Target, cytochrome b-c1 complex subunit 7 from the whitefly Bemisia tabaci: MSVAYGRAFGRAPKFSHSLRKWAWSISGFKEYGLYHDDALHVDPIVEKALTRIPEDVRNARNHRIIRATQLSLMQRILPKEEWTTFEDDQKNRYLWKAIHDVVKEIDEENHWDKKY

Starting design, a 75-residue minibinder: QSIFERIFKFMKEKGIENLEELFEYISDRVEEYLKHGHGHGDDEEEEEIKELARFAYYFSYDGEYRFLYYLKNNQ

A model of the two together, with the target as the first chain:
């Protein structure tokens, strides 16, 4: 299985704006004040990516997750005016570049390994 | 159950063999649902459409590369 070498990272999303906005609305993140990147399953790629983002970004992430966990345990949600908007989420894809870079490094390592 | 496992299981159940087919399937189903709206299917159909939307949101940004990596390392 090959990763699509030469594929442009950081390109616009593959799905329509309306589809993405609806998917956001049903995700359940917004009521807890979370971004999509806060709720990503932490696999080895995400784990590496988390080490590469600025400390203040990581600390803010931790704060949002702790707050969401406390709300969930109390079976509460934030006041509607504090909900994360789709626009906020789009602006705060803080893991995107780091994930892209980690995947690119892994793909380059596999390329070298296969040649030698 | 991770999102990777849910995506993989879905692809096998539907006979979808690659991500290009999956993206087309998702777009067709969810876009049609959004055009016509609004709770006309049964509960199981509604949940499938929602699950497809979750896959779409996952793939729109970082998920495609992570999913391909997962498949490569779990042969």

The site had two parts. The binder's second and third helices lay against a target loop and helix running from Lys14 to Ile26. The end of the third helix, the following loop and the fourth helix reached target His36, the stretch from His41 to Val46, and residues from Asp89 to Ile106. All structures and outcomes were computed, not measured, with the effect of each substitution inferred from a predicted interface.

## Round 1: Phe23Leu + Ile49Leu

Binder Phe23 rested against target Lys14 and Phe15, and Ile49 against target Trp22. With both changed to leucine, predicted binding was weaker than for the starting design, which was retained.

Leu23 touched target Pro13 and Phe15, while Leu49 only grazed Trp22. Binder Ser27 gained contact with Phe15, but Glu64 lost its salt bridge to Lys14. Both side chains were still hydrophobic, so shape probably mattered at one position or both.

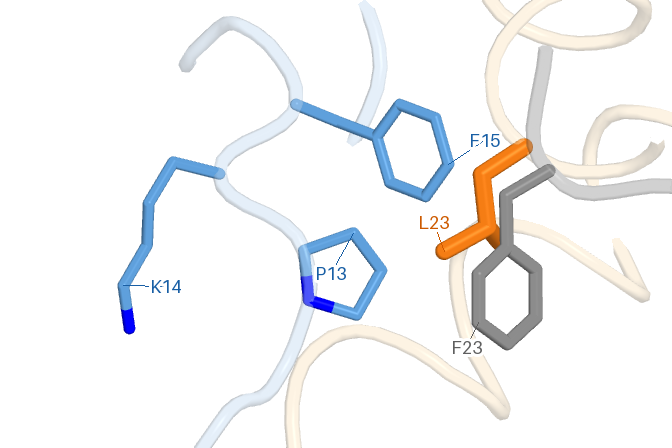
Phe23Leu beside target Pro13, Lys14 and Phe15, with the old side chain gray, the new one orange and target residues blue. Each close-up shows one of several predicted models, with close polar atoms joined by dashes; the text goes by what most predictions agree on, which may be fewer bonds.

## Round 2: Glu31Val + Ile49Tyr

Binder Glu31 hydrogen-bonded to target Ser16 and touched Leu19, while Ile49 met target Trp22. The binder with this pair was a far weaker predicted hit than the start and was dropped.

The model could not place it reliably. Valine cannot make a side-chain hydrogen bond, and tyrosine may have been too bulky beside Trp22, but the two effects could not be separated.

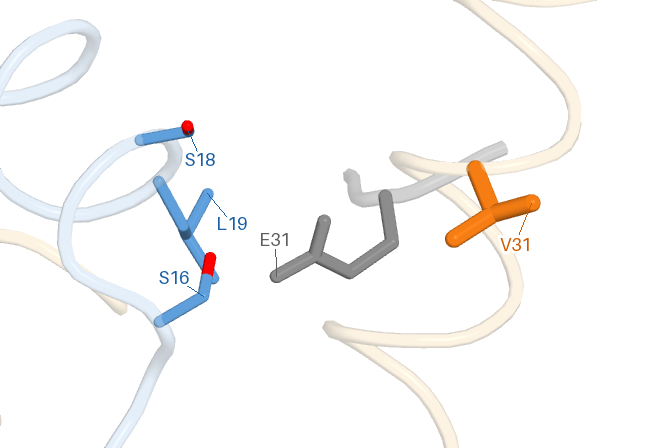
Glu31Val with target Ser16, Ser18 and Leu19.

## Round 3: Phe23Ala + Tyr61Ile

Binder Phe23 covered target Lys14 and Phe15. Tyr61, in a binder loop, lay along target Gln90 and Arg93 and hydrogen-bonded to Gln90. The variant behaved in the model as a severely compromised binder, so the start remained the best design so far.

No dependable binding arrangement emerged. Removing an aromatic ring from each part of the site may have weakened both footholds at once.

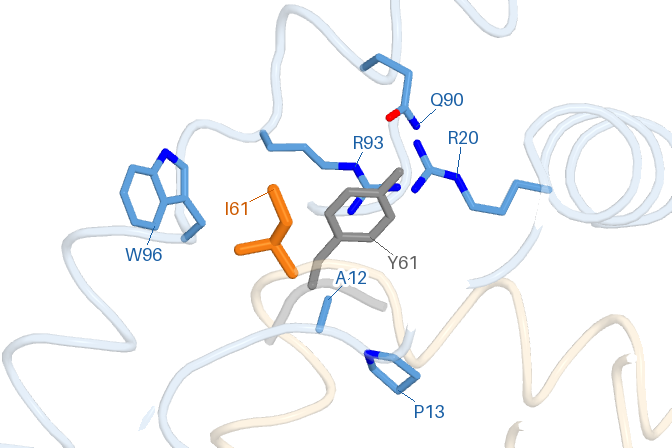
Tyr61Ile with nearby target residues including Arg20, Gln90, Arg93 and Trp96.

## Round 4: Glu31Tyr

This substitution replaced the binder glutamate that contacted target Ser16 and Leu19. It was predicted to render the binder much less sticky toward the target and was not kept.

Again the binder's placement was uncertain, but here a single substitution was responsible. A slender, flexible carboxylate side chain probably suited the space beside Ser16 better than a broad, uncharged ring.

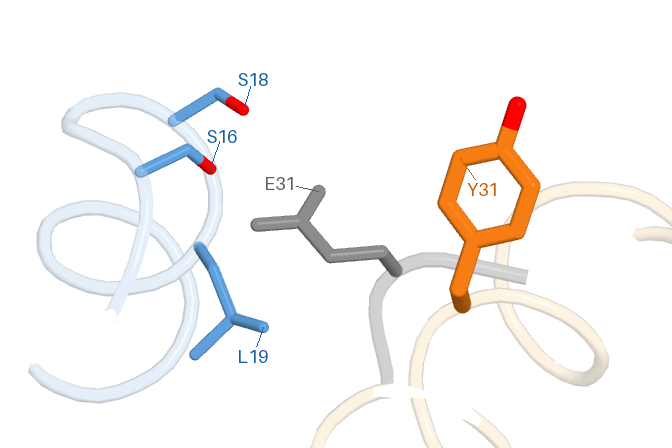
Glu31Tyr with target Ser16, Ser18 and Leu19.

## Round 5: Tyr33His + Phe59Asn

Binder Tyr33 leaned on target Trp22, and Phe59 just brushed target Phe15. Against the start, predicted binding was far weaker, and neither substitution was carried forward.

The model found no convincing complex. Both replacements were smaller and more polar, which could have reduced the cover over Trp22 or loosened the binder's own helical packing.

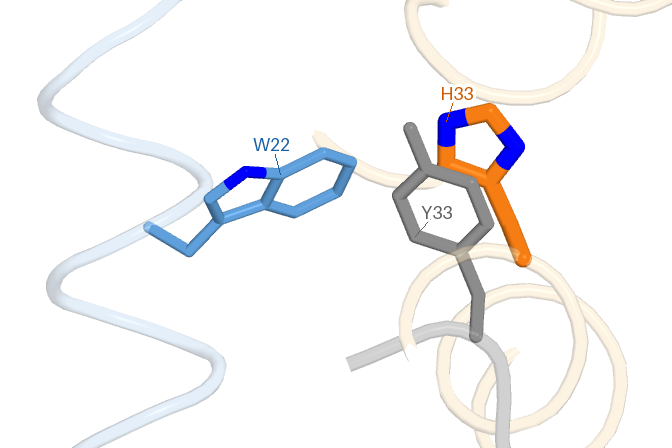
Tyr33His beside target Trp22.

## Round 6: Ser27Arg + Asp62Gly

Binder Ser27 made only glancing contact with target Phe15 and Leu19. Asp62 touched target Trp96 and Ile99 and sat near the like charge of target Asp37. The binder with both substitutions was a stronger predicted hit and became the best design so far.

Arg27 lay against Phe15 and hydrogen-bonded to the backbone of target Lys14, as did the backbone of binder Phe59. Gly62 hardly met the target. Binder Tyr65 lost contact with target Val103, and Lys72 was no longer close to target Lys114. A firmer hold on the loop and less charge repulsion were both plausible causes, and neither substitution was tested alone.

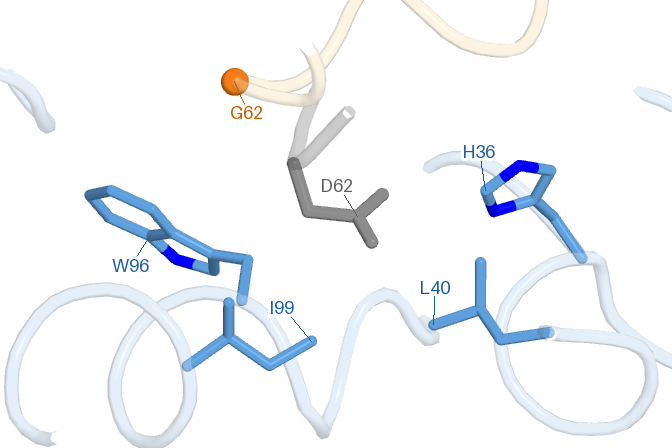
Asp62Gly with target His36, Leu40, Trp96 and Ile99.

## Round 7: Arg27Gln + Glu64Tyr

Both original binder residues engaged target Lys14, Arg27 through its backbone and Glu64 through a salt bridge. Arg27 also touched target Phe15. The variant behaved as a poorer binder in the prediction, and the round 6 design stayed.

The binder shifted. Gln27 kept only the Phe15 contact, Tyr64 settled against target Arg11, Ala12 and Pro13, and binder Leu68 reached target Tyr5. Binder Phe23 and Phe59 also let go of Lys14. The new contacts apparently did not make up for releasing that lysine.

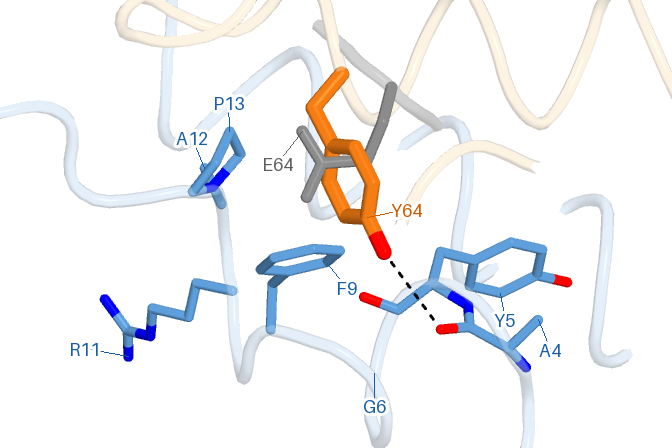
Glu64Tyr with target residues including Tyr5, Arg11, Ala12 and Pro13.

## Round 8: Glu31Gln + Tyr65His

Binder Glu31 still held target Ser16 and Leu19, and Tyr65 now rested on target His100. The pair was predicted to make the binder much less sticky than the best design so far and was discarded.

In a displaced complex, Gln31 had no lasting partner and His65 touched target Val103. Binder Lys50 lost target Trp22 and Ile26, and Phe59 lost its bond to Lys14. Glutamine resembles glutamate in size, hinting that charge mattered at position 31, although His65 may have contributed.

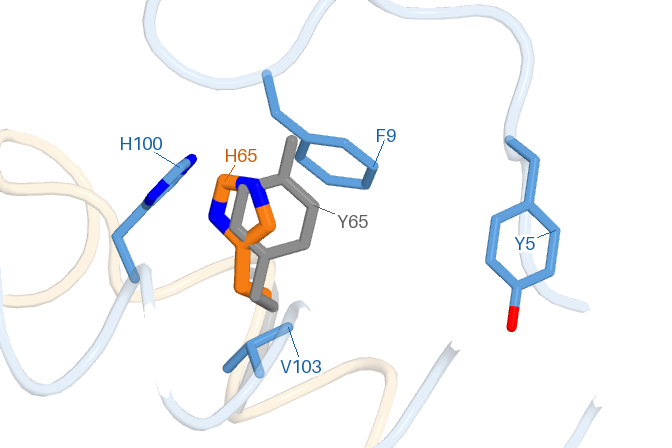
Tyr65His with target Tyr5, Phe9, His100 and Val103.

## Round 9: Arg27Glu + Tyr61Thr

Binder Arg27 contacted target Phe15 and the Lys14 backbone, while Tyr61 contacted target Gln90 and Arg93. Compared with the best design so far, predicted binding was weaker, so both were left as they had been.

The binder moved, with Glu27 touching Phe15 and Thr61 touching target His36 and Arg93. As in round 7, the polar links from positions 27, 59 and 64 to Lys14 were all gone. A charged glutamate cannot donate a hydrogen bond as arginine does, which may explain part of the loss.

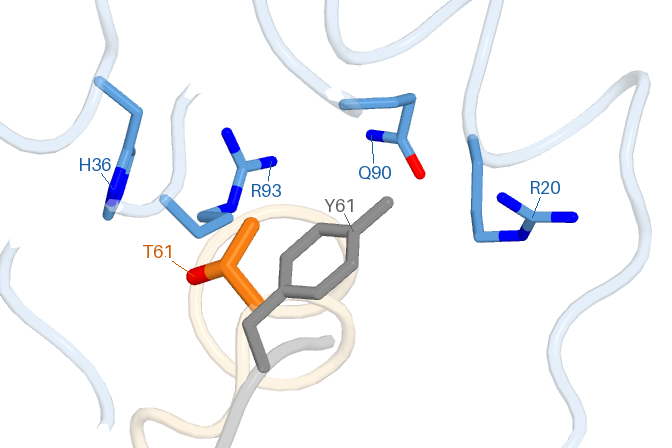
Tyr61Thr with target Arg20, His36, Gln90 and Arg93.

## Round 10: Arg66Tyr

Binder Arg66 formed a salt bridge with target Asp43, hydrogen-bonded to the His41 backbone, and touched Ile45, Val46 and Ile99. The binder with tyrosine here was a stronger predicted hit and took over as the best design so far.

Tyr66 hydrogen-bonded to Asp43 and nestled among target Ile45, Trp96, Ile99 and Val103. This largely hydrophobic patch probably suited an aromatic ring better than a charged group, while the hydroxyl still gave Asp43 a partner.

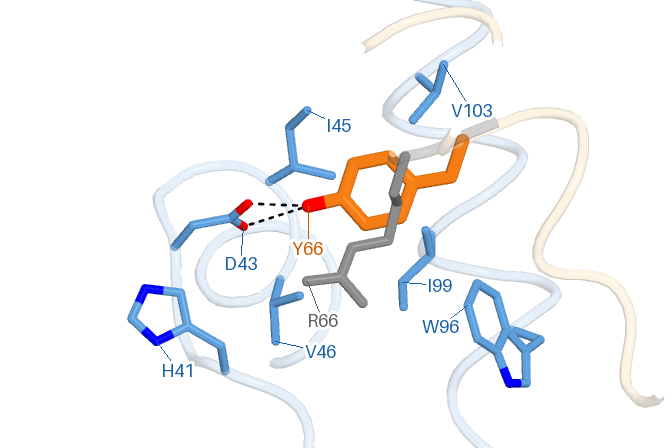
Arg66Tyr with target residues including Asp43, Ile45, Trp96, Ile99 and Val103.

## Round 11: Lys72Phe

In the round 10 design, binder Lys72 formed a salt bridge with target Asp107. The phenylalanine variant behaved as a badly compromised binder in the model and was set aside.

Phe72 found no consistent target contact. The substitution seemed to trade a charge pair for a hydrophobic ring with nowhere to sit, though that local change may not account for so large a drop.

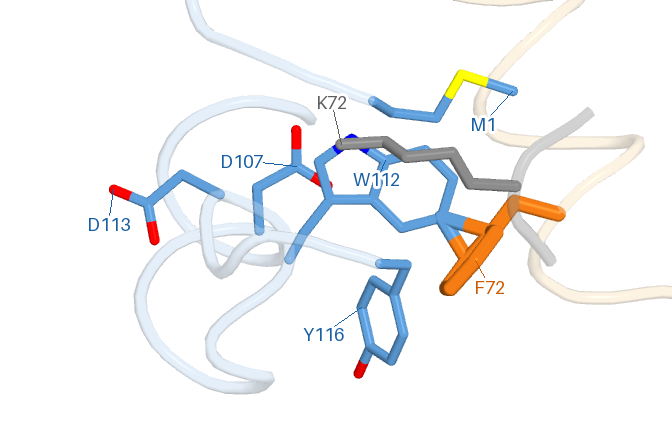
Lys72Phe with target residues including Asp107, Trp112 and Asp113.

## Round 12: Ile49Val + Tyr57His

Binder Ile49 touched target Trp22. Tyr57 sat among target Arg20, Ala23, Trp24, His36 and Phe86 and hydrogen-bonded to Asp89. These substitutions were predicted to leave the binder less sticky, and the round 10 design stood.

Val49 still met Trp22, but His57 touched only target Trp24, Phe29 and His36. Binder Tyr69 also lost target Ile106. Histidine's shorter reach and the missing Asp89 bond were the likelier cause, although valine could not be cleared.

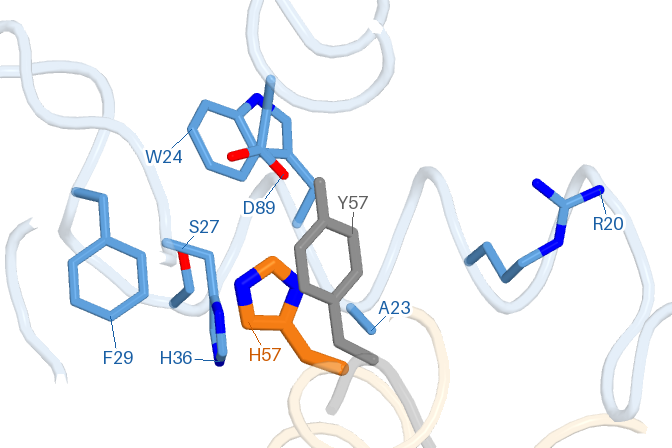
Tyr57His with target residues including Arg20, Trp24, Phe29, His36 and Asp89.

## Round 13: Tyr65Glu + Gln75Ile

Binder Tyr65 now lay against target His100, Val103 and Lys104, while the terminal Gln75 had no regular contact. Against the best design so far, predicted binding was stronger, and both substitutions were carried forward.

Glu65 hydrogen-bonded to His100, and Ile75 remained unengaged. A carboxylate may have suited this histidine- and lysine-bearing surface better than a ring, but no variant isolated it from Ile75.

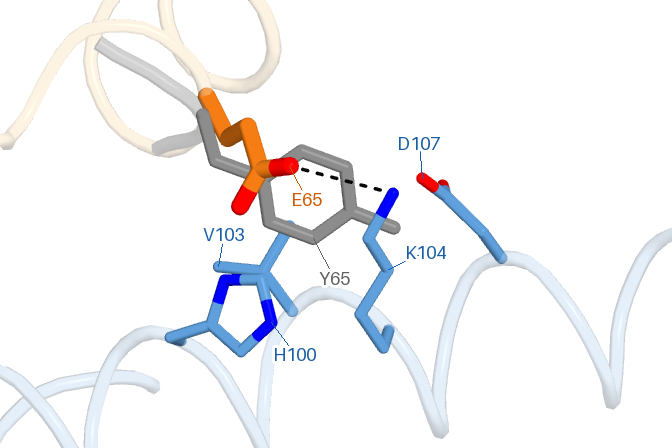
Tyr65Glu with target His100, Val103, Lys104 and Asp107.

## Round 14: Val30Ile

Binder Val30 fitted against target Leu19 and Trp22. The binder with isoleucine was a weaker predicted hit than the round 13 design, so valine stayed.

Ile30 kept both contacts, but binder Glu31 lost target Ser16 and Leu19, and Leu34 also lost Leu19. The extra carbon probably wedged the two helices apart at a closely fitted spot.

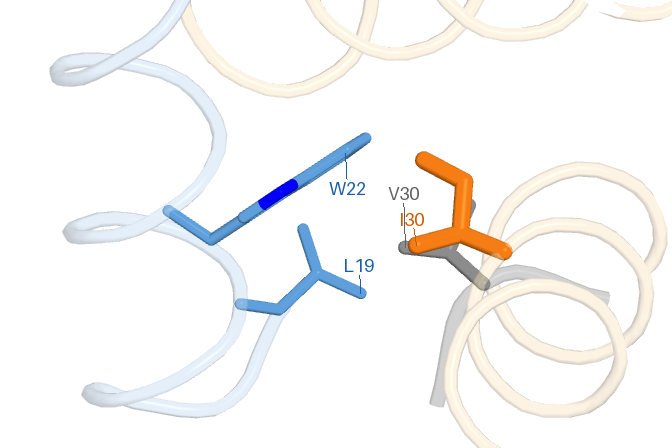
Val30Ile against target Leu19 and Trp22.

## Round 15: Phe23Glu + Glu31Tyr

Binder Phe23 touched target Lys14 and Phe15, and Glu31 touched target Ser16 and Leu19. The variant was modelled as a heavily compromised binder and was not adopted.

Glu23 formed a salt bridge with target Arg11, and Tyr31 did hydrogen-bond to Ser16. However, the binder slid, separating its Arg27 from Phe15, Leu34 from Leu19 and Lys50 from Trp22. Given round 4, Tyr31 may have been enough to cause the decline, and a bond to Ser16 did not guarantee a good fit.

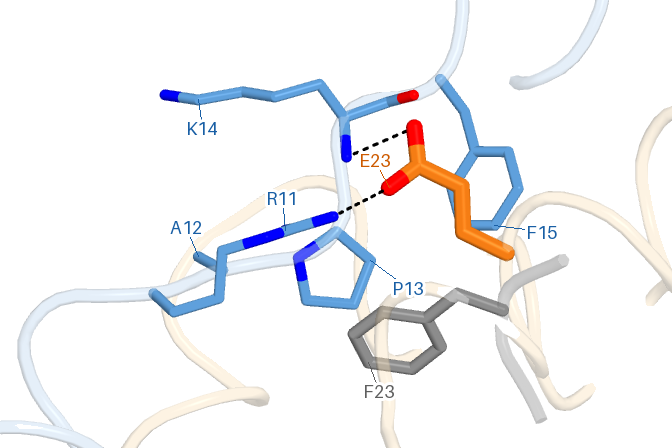
Phe23Glu with target residues from Arg11 to Phe15.

## Round 16: Ala56Leu + Lys72Arg

Binder Ala56 abutted target Phe15, and Lys72 by now only skimmed target Asp107. The pair was predicted to render the binder far less sticky, leaving the round 13 design in place.

Leu56 reached target Phe15, Leu19 and Arg20, and Arg72 formed a salt bridge with Asp107. Meanwhile binder Val30 lost Leu19, Glu31 lost its bond to Ser16, and Tyr33 lost Trp22. That pattern suggested leucine had propped the interface open, though an effect of Arg72 was not excluded.

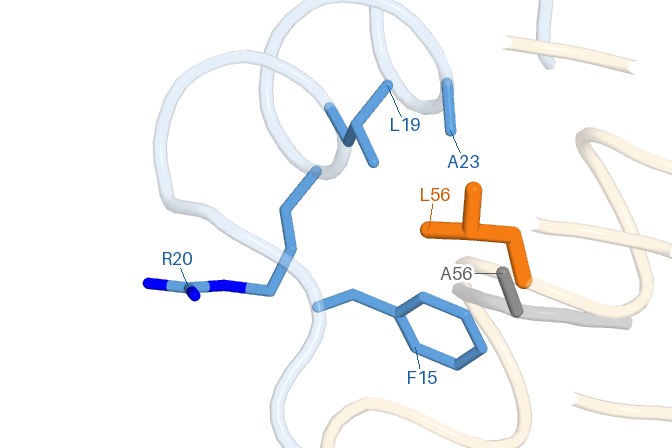
Ala56Leu with target Phe15, Leu19, Arg20 and Ala23.

## Round 17: Glu24Asp + Tyr61Ser

Binder Glu24 had no persistent target partner. Tyr61 now hydrogen-bonded to target Arg20 and rested on Gln90 and Arg93. Predicted binding was about equivalent to that of the best design so far, which was kept.

Asp24 was likewise unengaged. Ser61 touched target His36 and Arg93 and made backbone hydrogen bonds with Arg93 and Trp96. Binder Tyr57 gained contacts, while Phe59, Tyr66 and Tyr69 lost some. The changes seemed to balance, suggesting that neither the ring at 61 nor the Phe59 bond to Lys14 was indispensable.

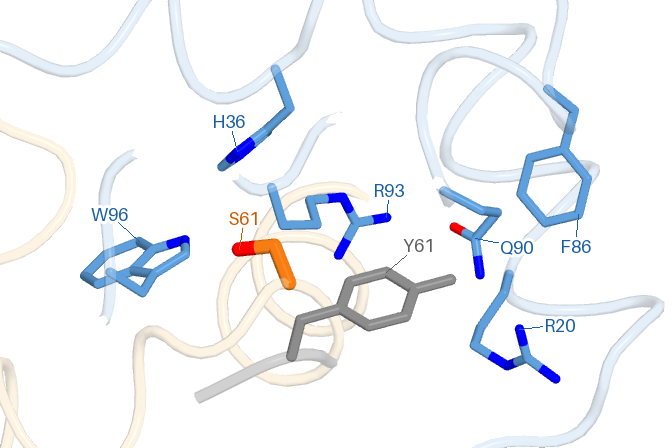
Tyr61Ser with target residues including Arg20, His36, Arg93 and Trp96.

## The final design

The overall best came from round 13 and carried Ser27Arg + Asp62Gly + Tyr65Glu + Arg66Tyr + Gln75Ile. Its interface was confidently modelled, and its predicted binding was far stronger than that of the start.

Final sequence: QSIFERIFKFMKEKGIENLEELFEYIRDRVEEYLKHGHGHGDDEEEEEIKELARFAYYFSYGGEEYFLYYLKNNI

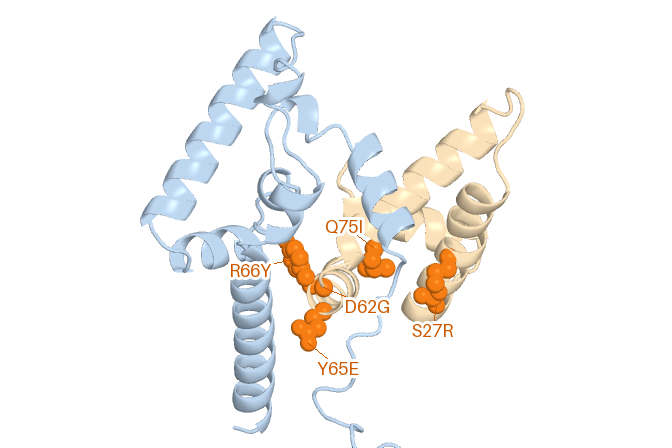
The final complex, with the target pale blue, the binder pale orange and the side chains that differ from the start as orange spheres.

## What the predictions favored

Against target Phe15, Leu19 and Trp22, the predictions favored a close hydrophobic fit from binder Phe23, Val30, Tyr33, Ile49 and Ala56. Extra bulk was disfavored at 30 and probably at 56. Every variant that replaced Glu31, the partner of target Ser16, fared far worse, and the best designs held target Lys14 with Arg27 and Glu64.

Across the rest of the site, they favored tyrosine at binder positions 57 and 66, with rings against hydrophobic target residues and hydroxyls toward target Asp89 and Asp43. Glycine at 62 and glutamate at 65, facing target His100, each arrived in a favorable pair. Lysine was preferred to phenylalanine at 72, near target Asp107, while position 61 tolerated serine in the pair tested. The things to avoid were probably an acid near target Asp37 and, above all, new local contacts gained at the cost of the fit along the target's Lys14 to Trp22 stretch.